Client: A valine on one of the target's helices lies where my nanobody's CDR2 and CDR3 loops meet. The target is a MarR family winged helix-turn-helix transcriptional regulator from Microbacterium.

Target sequence: MTSDTSSDHDLLFLSENPSWLLTRARHRAHQLVTEHLDAVGARRHHLRVLSVLVEHGPLPQVTIGQLAELDRADLSVAIDELEAEAIVARQPDPADGRRKIVRITDDGRTRVTQIGAALRAAQDELLAPLNLDERESFVAALRKLQP

Starting nanobody: QVQLQESGGGLVQAGGSLRLSCAASERTDDINIFGWFRQGPGKEREFAAAIDLIFYKTYYADSVKGRFTISRDNDKNTVYLQMNSLKPDDTAVYYCAAAPFLLAKEYYRPSGYDYWGQGTQVTVSS

Backbone model:
Amino acid sequence: MTSDTSSDHDLLFLSENPSWLLTRARHRAHQLVTEHLDAVGARRHHLRVLSVLVEHGPLPQVTIGQLAELDRADLSVAIDELEAEAIVARQPDPADGRRKIVRITDDGRTRVTQIGAALRAAQDELLAPLNLDERESFVAALRKLQP
Amino acid sequence: QVQLQESGGGLVQAGGSLRLSCAASERTDDINIFGWFRQGPGKEREFAAAIDLIFYKTYYADSVKGRFTISRDNDKNTVYLQMNSLKPDDTAVYYCAAAPFLLAKEYYRPSGYDYWGQGTQVTVSS
């Protein structure tokens, strides 16, 4: 019944507040995504980089960092890790040989599908308490709350 | 092999609505992209809509944007195309297509998709 800490215990009285419910749902969503990604050996920064490349195609590393909202160090580590696994490749920019373009490889296409299955499993687990109509209404409501 | 079956086509008056369904023959855990294409009388097959199930991105042709909505069933085996405010120019055979993975710039090209349904006729009368 009681929570594990006094700060957690103090927060229980907000259990019906909509903003607090959203905070708890976000924490659960984050936990489930992390667990499912860990199970397939993927990391969140990898997901950010891959999401940008799937959306925009091959890009200079600097542009990926801007779009993925990753600082230079985190981006460099993520791309190095992805390249070491042959998920992405760097190649000279045909228009400017002084810079490198990062692209998803054929092995990377396969890797993205594995990550996709993990993300879907996380979403299914998160939404399992909701029936089909509730899921559609929930997503629609969340979209109305976007800025 | 994944087999796709469209349903929900038919005859509707201009201004009306239809919802198309595309059912996959088996669990599609390795299929992440679904698309809808259409082919009108005397025209080439053209892109209508696509959904990326990895990043939950949707894409629409300019001619249908704001009127059509692509979505998926929570069971992951069915994708829908809700078509509102239908016009005679929307008359076409509508095809469902699927692929394991496509980059965003590849969604509008039929050649990117590995699996296709047989099509369902939509006729919009004036």

Consultant: That is the target's Val54, numbering each chain sequentially rather than by an antibody scheme. Every structure and binding outcome here is a computational estimate, with nothing measured.

Client: The first step pairs E106Y with Y107F in CDR3.

Consultant: The pair is predicted to be deleterious. Binder Glu106 forms a salt bridge with target Arg109, while Tyr107 has no steady partner. The variant cannot be placed reliably, perhaps because tyrosine lacks the charge.

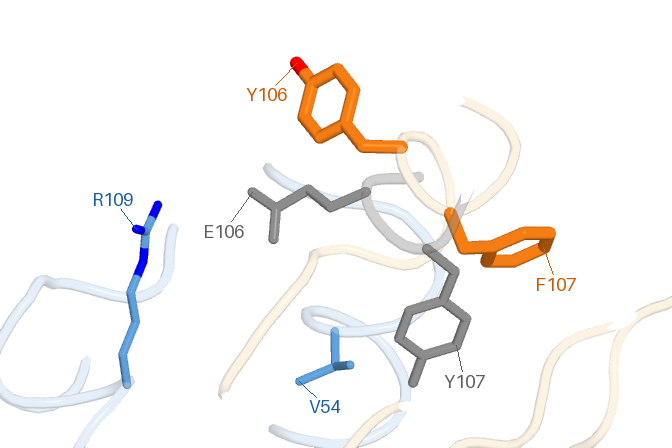
E106Y and Y107F near target Val54 and Arg109, with old side chains gray, new ones orange and target residues blue. In every panel, a dashed line is a polar contact in that particular model; only those that persist from model to model count as bonds in the text.

Client: What about L103I in CDR3?

Consultant: It is predicted to be neutral. Isoleucine rests on target Val54 as leucine does, although binder Ala104 loses touch with target Glu55.

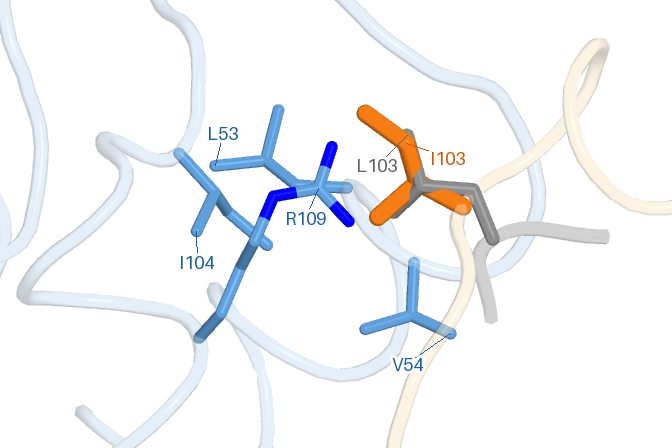
L103I beside target Val54, Ile104 and Arg109.

Client: And I54V in CDR2?

Consultant: Predicted binding is weaker. Binder Ile54 lies against target Val112 and Gly116, and the variant has no dependable pose. Valine, a carbon shorter, may not reach that surface.

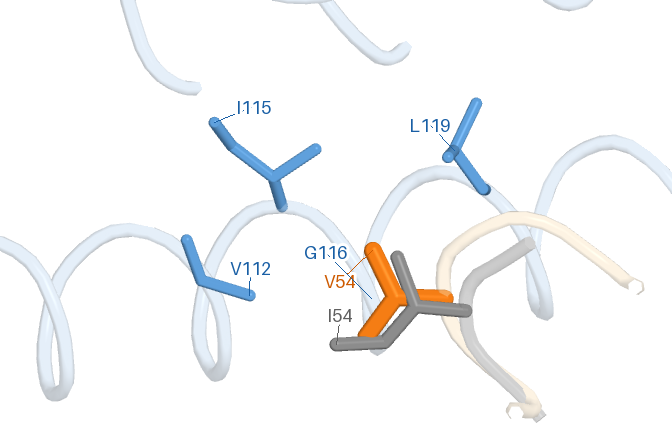
I54V beside target Val112 and Gly116.

Client: Suppose I combine I54L and Y59R in that loop.

Consultant: Predicted binding is about the same. Leucine keeps target Gly116 but loses Val112, while arginine turns a glancing contact with target Glu55 into a salt bridge. The effects may cancel, so the starting design remains the running best.

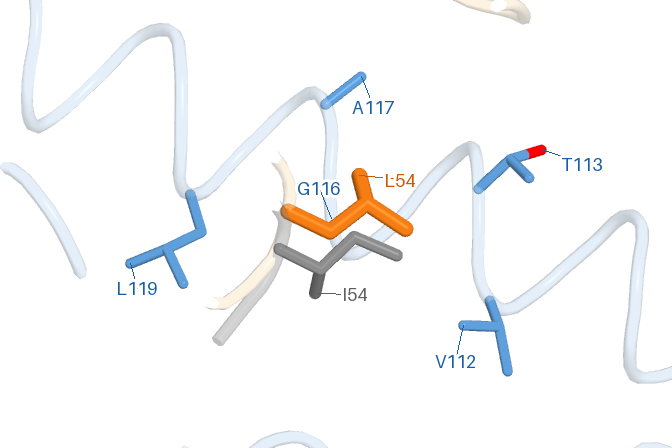
I54L beside target Val112 and Gly116.

Client: How do L53E and F55D fare, also in CDR2?

Consultant: They are predicted to be deleterious. Binder Leu53 only grazes target Arg120, but Phe55 covers target Leu47, Ser51 and Val54. No clear pose emerges, and a carboxylate probably suits that largely nonpolar patch poorly, though neither mutation is isolated.

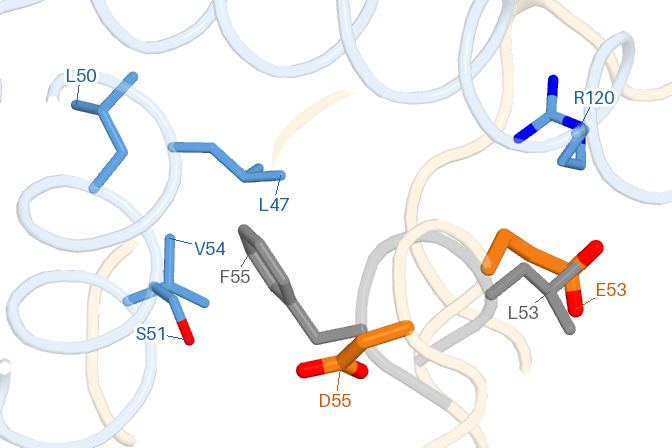
F55D and L53E laid onto the earlier pose, near target Leu47, Ser51, Val54 and Arg120.

Client: What does E106G do?

Consultant: It weakens predicted binding, and the placement becomes uncertain. Glycine, like tyrosine, cannot form the salt bridge to target Arg109, which suggests that the acid matters.

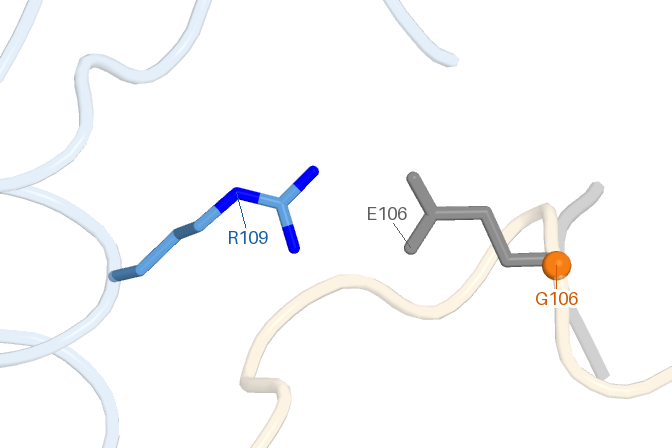
E106G laid onto the earlier pose, with target Arg109.

Client: Take F101S with A104M, both in CDR3.

Consultant: This step is predicted to be deleterious, with no trustworthy pose. Binder Phe101 sits against target Val54, Arg109 and Val112, while Ala104 touches target Glu55 and shares a backbone hydrogen bond with Val54. Either lost packing or crowding by methionine could be responsible.

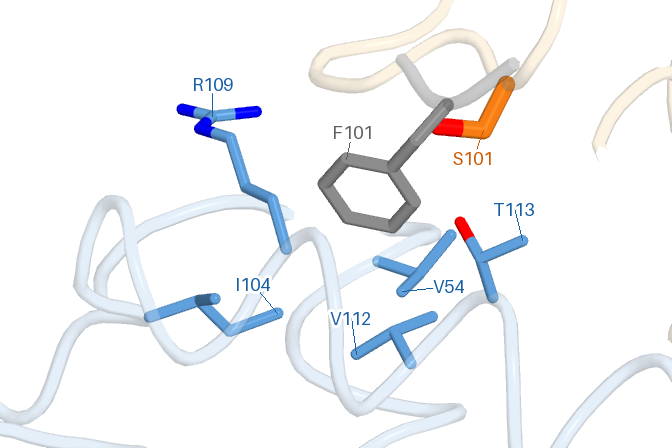
F101S beside target Val54, Arg109 and Val112.

Client: And F55M with Y59S?

Consultant: Weaker binding is predicted, and the pose is unresolved. Binder Tyr59 only brushes target Glu55, so I suspect flexible methionine replaces the Phe55 ring poorly, but the pairing leaves that open.

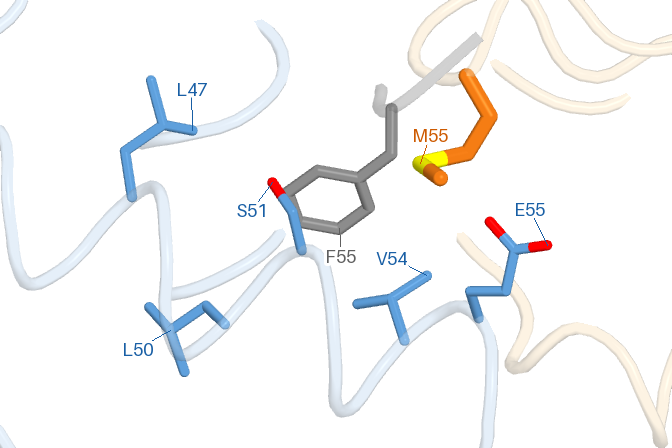
F55M beside target Leu47, Ser51 and Val54.

Client: What about F101S alone?

Consultant: It is predicted to be deleterious by itself, again without a reliable pose. Small, polar serine probably cannot cover target Val112 and the carbon chain of Arg109.

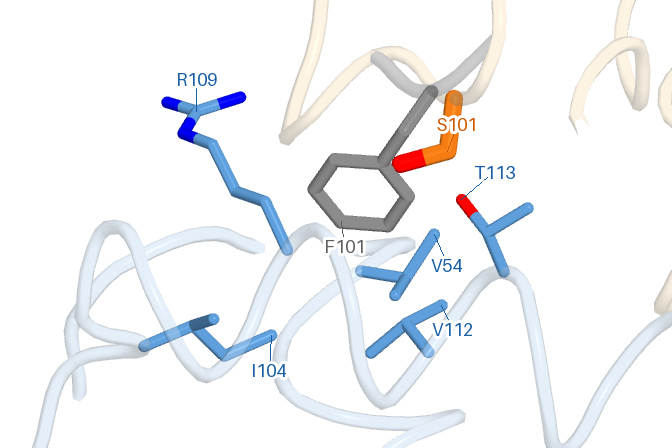
F101S alone, near target Val54, Arg109 and Val112.

Client: And F101Y?

Consultant: Predicted binding weakens, and the model cannot settle on a placement. Tyrosine adds only a hydroxyl, so the surface around target Val112 may not accept extra length or polarity.

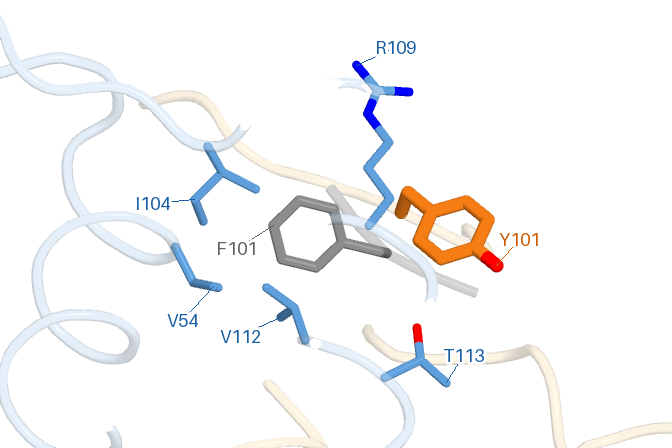
F101Y beside target Val54, Arg109 and Val112.

Client: Consider I31Q in CDR1 with P100S in CDR3.

Consultant: The prediction is neutral. Glutamine gives up a faint contact with target Arg120, and serine skims target Thr113 just as proline does. Both positions seem peripheral.

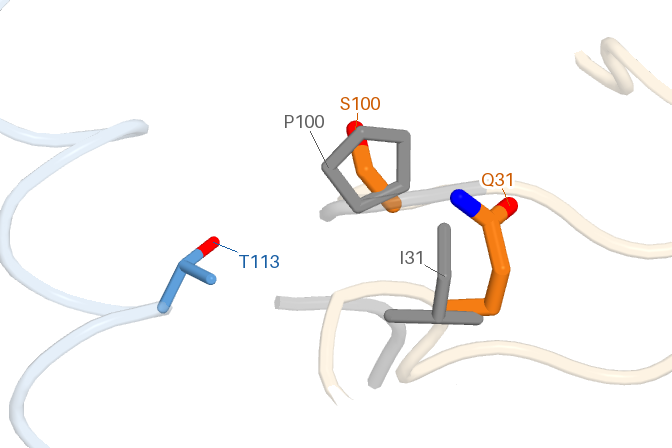
P100S and I31Q, with target Thr113.

Client: How about F101L with A104V?

Consultant: Predicted binding holds level. Leucine loses target Val54 but keeps Arg109 and Val112, so an aromatic ring appears unnecessary. Binder Val104 retains alanine's backbone bond to target Val54 and its contact with Glu55.

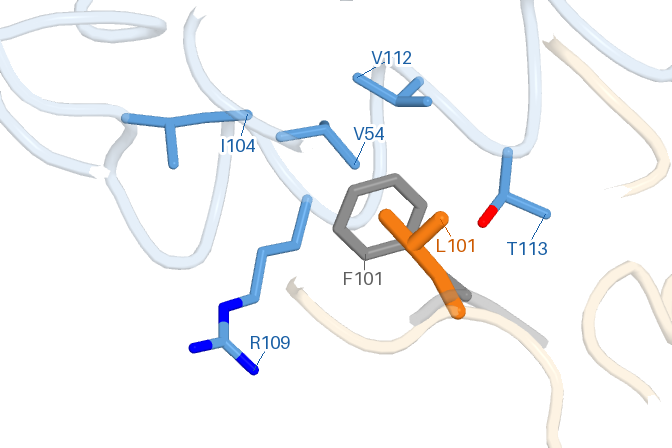
F101L beside target Val54, Arg109 and Val112.

Client: What happens with Y56N in CDR2?

Consultant: It is predicted to be deleterious. Binder Tyr56 leans on target Gln123, and the variant gives no convincing pose. Asparagine may be too short to replace that broad ring.

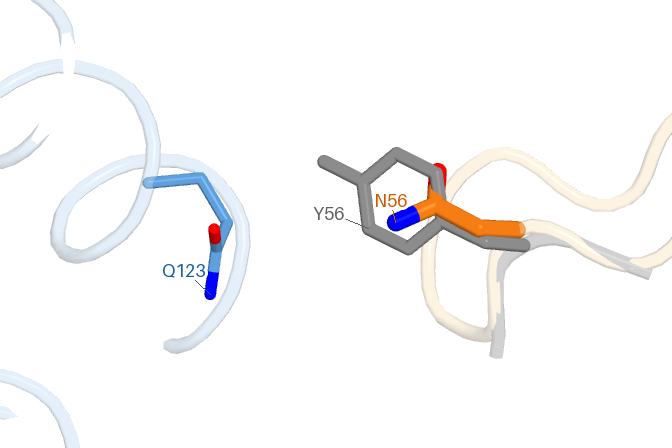
Y56N laid onto the earlier pose, with target Gln123.

Client: Now L103I together with A104G.

Consultant: Predicted binding is stronger, making this the running best. Binder Ile103 reaches target Ile104 and Arg109 as well as Val54, while glycine drops the Glu55 contact but keeps the backbone bond. Binder Lys57 gains target Ser51 and Tyr107 gains Val54, whereas binder Asp29 loses its bond to Arg120 and Ile54 loses Val112. Since L103I alone is neutral, glycine seems needed, perhaps letting the loop settle differently.

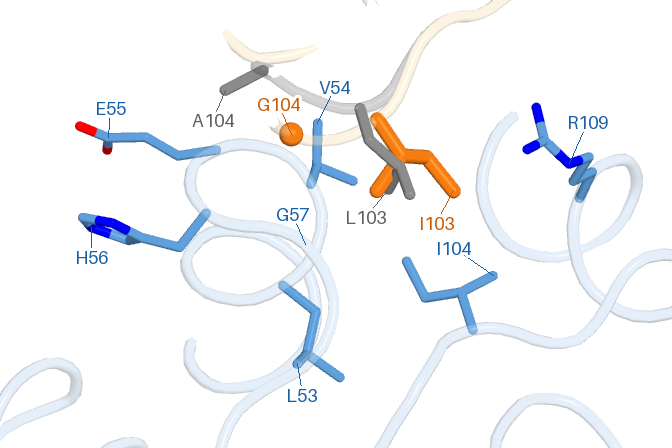
L103I and A104G near target Val54, Glu55, Ile104 and Arg109.

Client: On that design, what does P100R do?

Consultant: It is predicted to be beneficial and is carried forward. Neither proline nor arginine touches the target steadily, so direct contacts don't explain it. Elsewhere, binder Arg72 no longer sits near the like-charged target Arg120, which may help, although binder Lys57 loses a hydrogen bond to target Ser51.

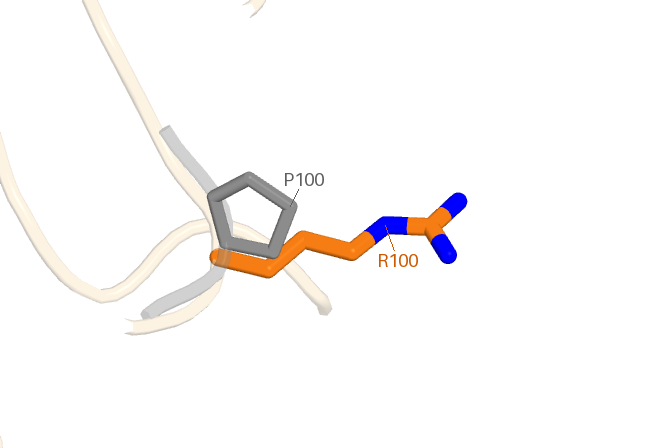
P100R, with no target residue close enough to be drawn.

Client: And I103P?

Consultant: Predicted binding is far weaker. Proline trades target Ile104 and Arg109 for Gly57 in a loop, and the pose shifts. Binder Ile54, Phe55 and Phe101 pick up new contacts, but both phenylalanines leave target Val112, and the Glu106 salt bridge to Arg109 breaks. Proline's rigid backbone plausibly distorts CDR3.

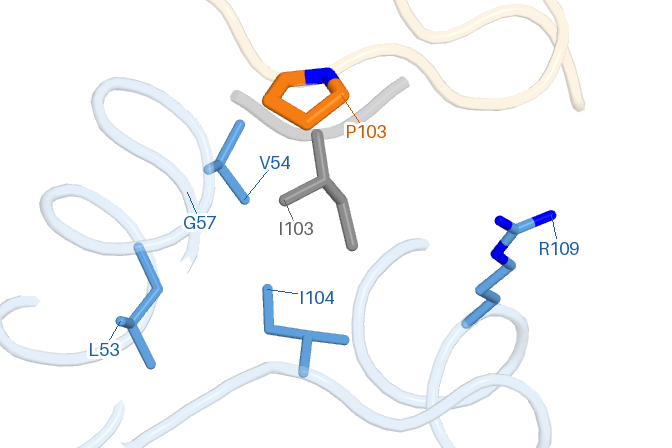
I103P near target Gly57, Ile104 and Arg109.

Client: What about F101V, with Ile103 still in place?

Consultant: Stronger binding is predicted, so it joins the running best. Valine gives up target Val54, keeps Arg109 and Val112, and adds Thr113. Binder Ile54 regains Val112, though binder Leu53 loses a backbone bond to target Arg120. A compact nonpolar side chain may cover this patch while leaving its neighbors room.

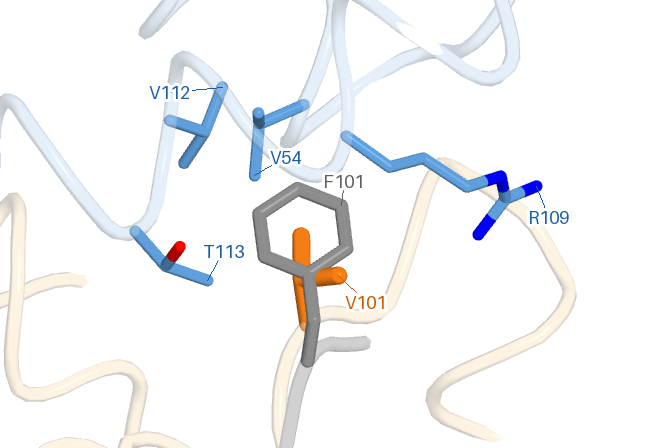
F101V beside target Arg109, Val112 and Thr113.

Client: And D52E in CDR2 with Y107R in CDR3?

Consultant: Together they are predicted to be beneficial and are kept. The longer glutamate rests on target Val54, which aspartate hardly reaches. Arginine replaces tyrosine's packing on Val54 with hydrogen bonds to the backbone of target Val54 and Glu55, and also lies against Glu55. Binder Val101 gains a backbone bond to target Arg109 but loses Thr113, while Ile103 exchanges target Ile104 for Val54. Arginine suits exposed carbonyls near a helix end, but neither mutation can take sole credit.

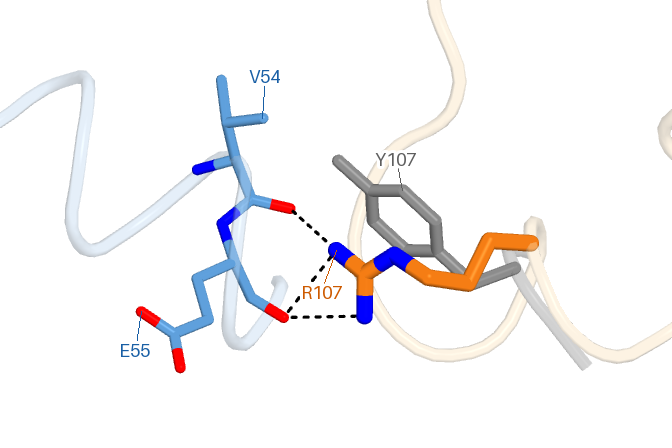
Y107R beside target Val54 and Glu55.

Client: Which design is best overall?

Consultant: The one carrying D52E, P100R, F101V, L103I, A104G and Y107R. Its predicted binding is far stronger than the start's, and its modelled interface is confident.

Final sequence: QVQLQESGGGLVQAGGSLRLSCAASERTDDINIFGWFRQGPGKEREFAAAIELIFYKTYYADSVKGRFTISRDNDKNTVYLQMNSLKPDDTAVYYCAAARVLIGKERYRPSGYDYWGQGTQVTVSS

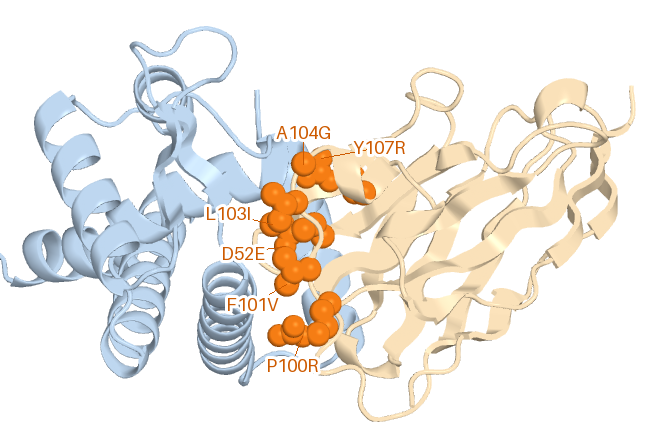
The final complex, with the target pale blue, the binder pale orange and side chains that differ from the start as orange spheres.

Client: So what does this target want from a binder?

Consultant: The predictions favor surrounding target Val54 with binder Phe55, Ile103 and Glu52, while Gly104 and Arg107 bond to its backbone. Target Val112, Gly116 and the stem of Arg109 suit nonpolar side chains: isoleucine at binder position 54 and compact valine at 101. Around these, binder Glu106 pairs with target Arg109 and Lys57 with Glu55, while Tyr56 hydrogen-bonds to Gln123 and Asn32 to Arg120.

The predictions disfavor removing the acid at binder position 106, shortening 54 or 56, and putting serine or tyrosine at 101. Replacing Phe55 also looks risky, though that evidence comes only from paired mutations. Above all, they argue against proline at 103.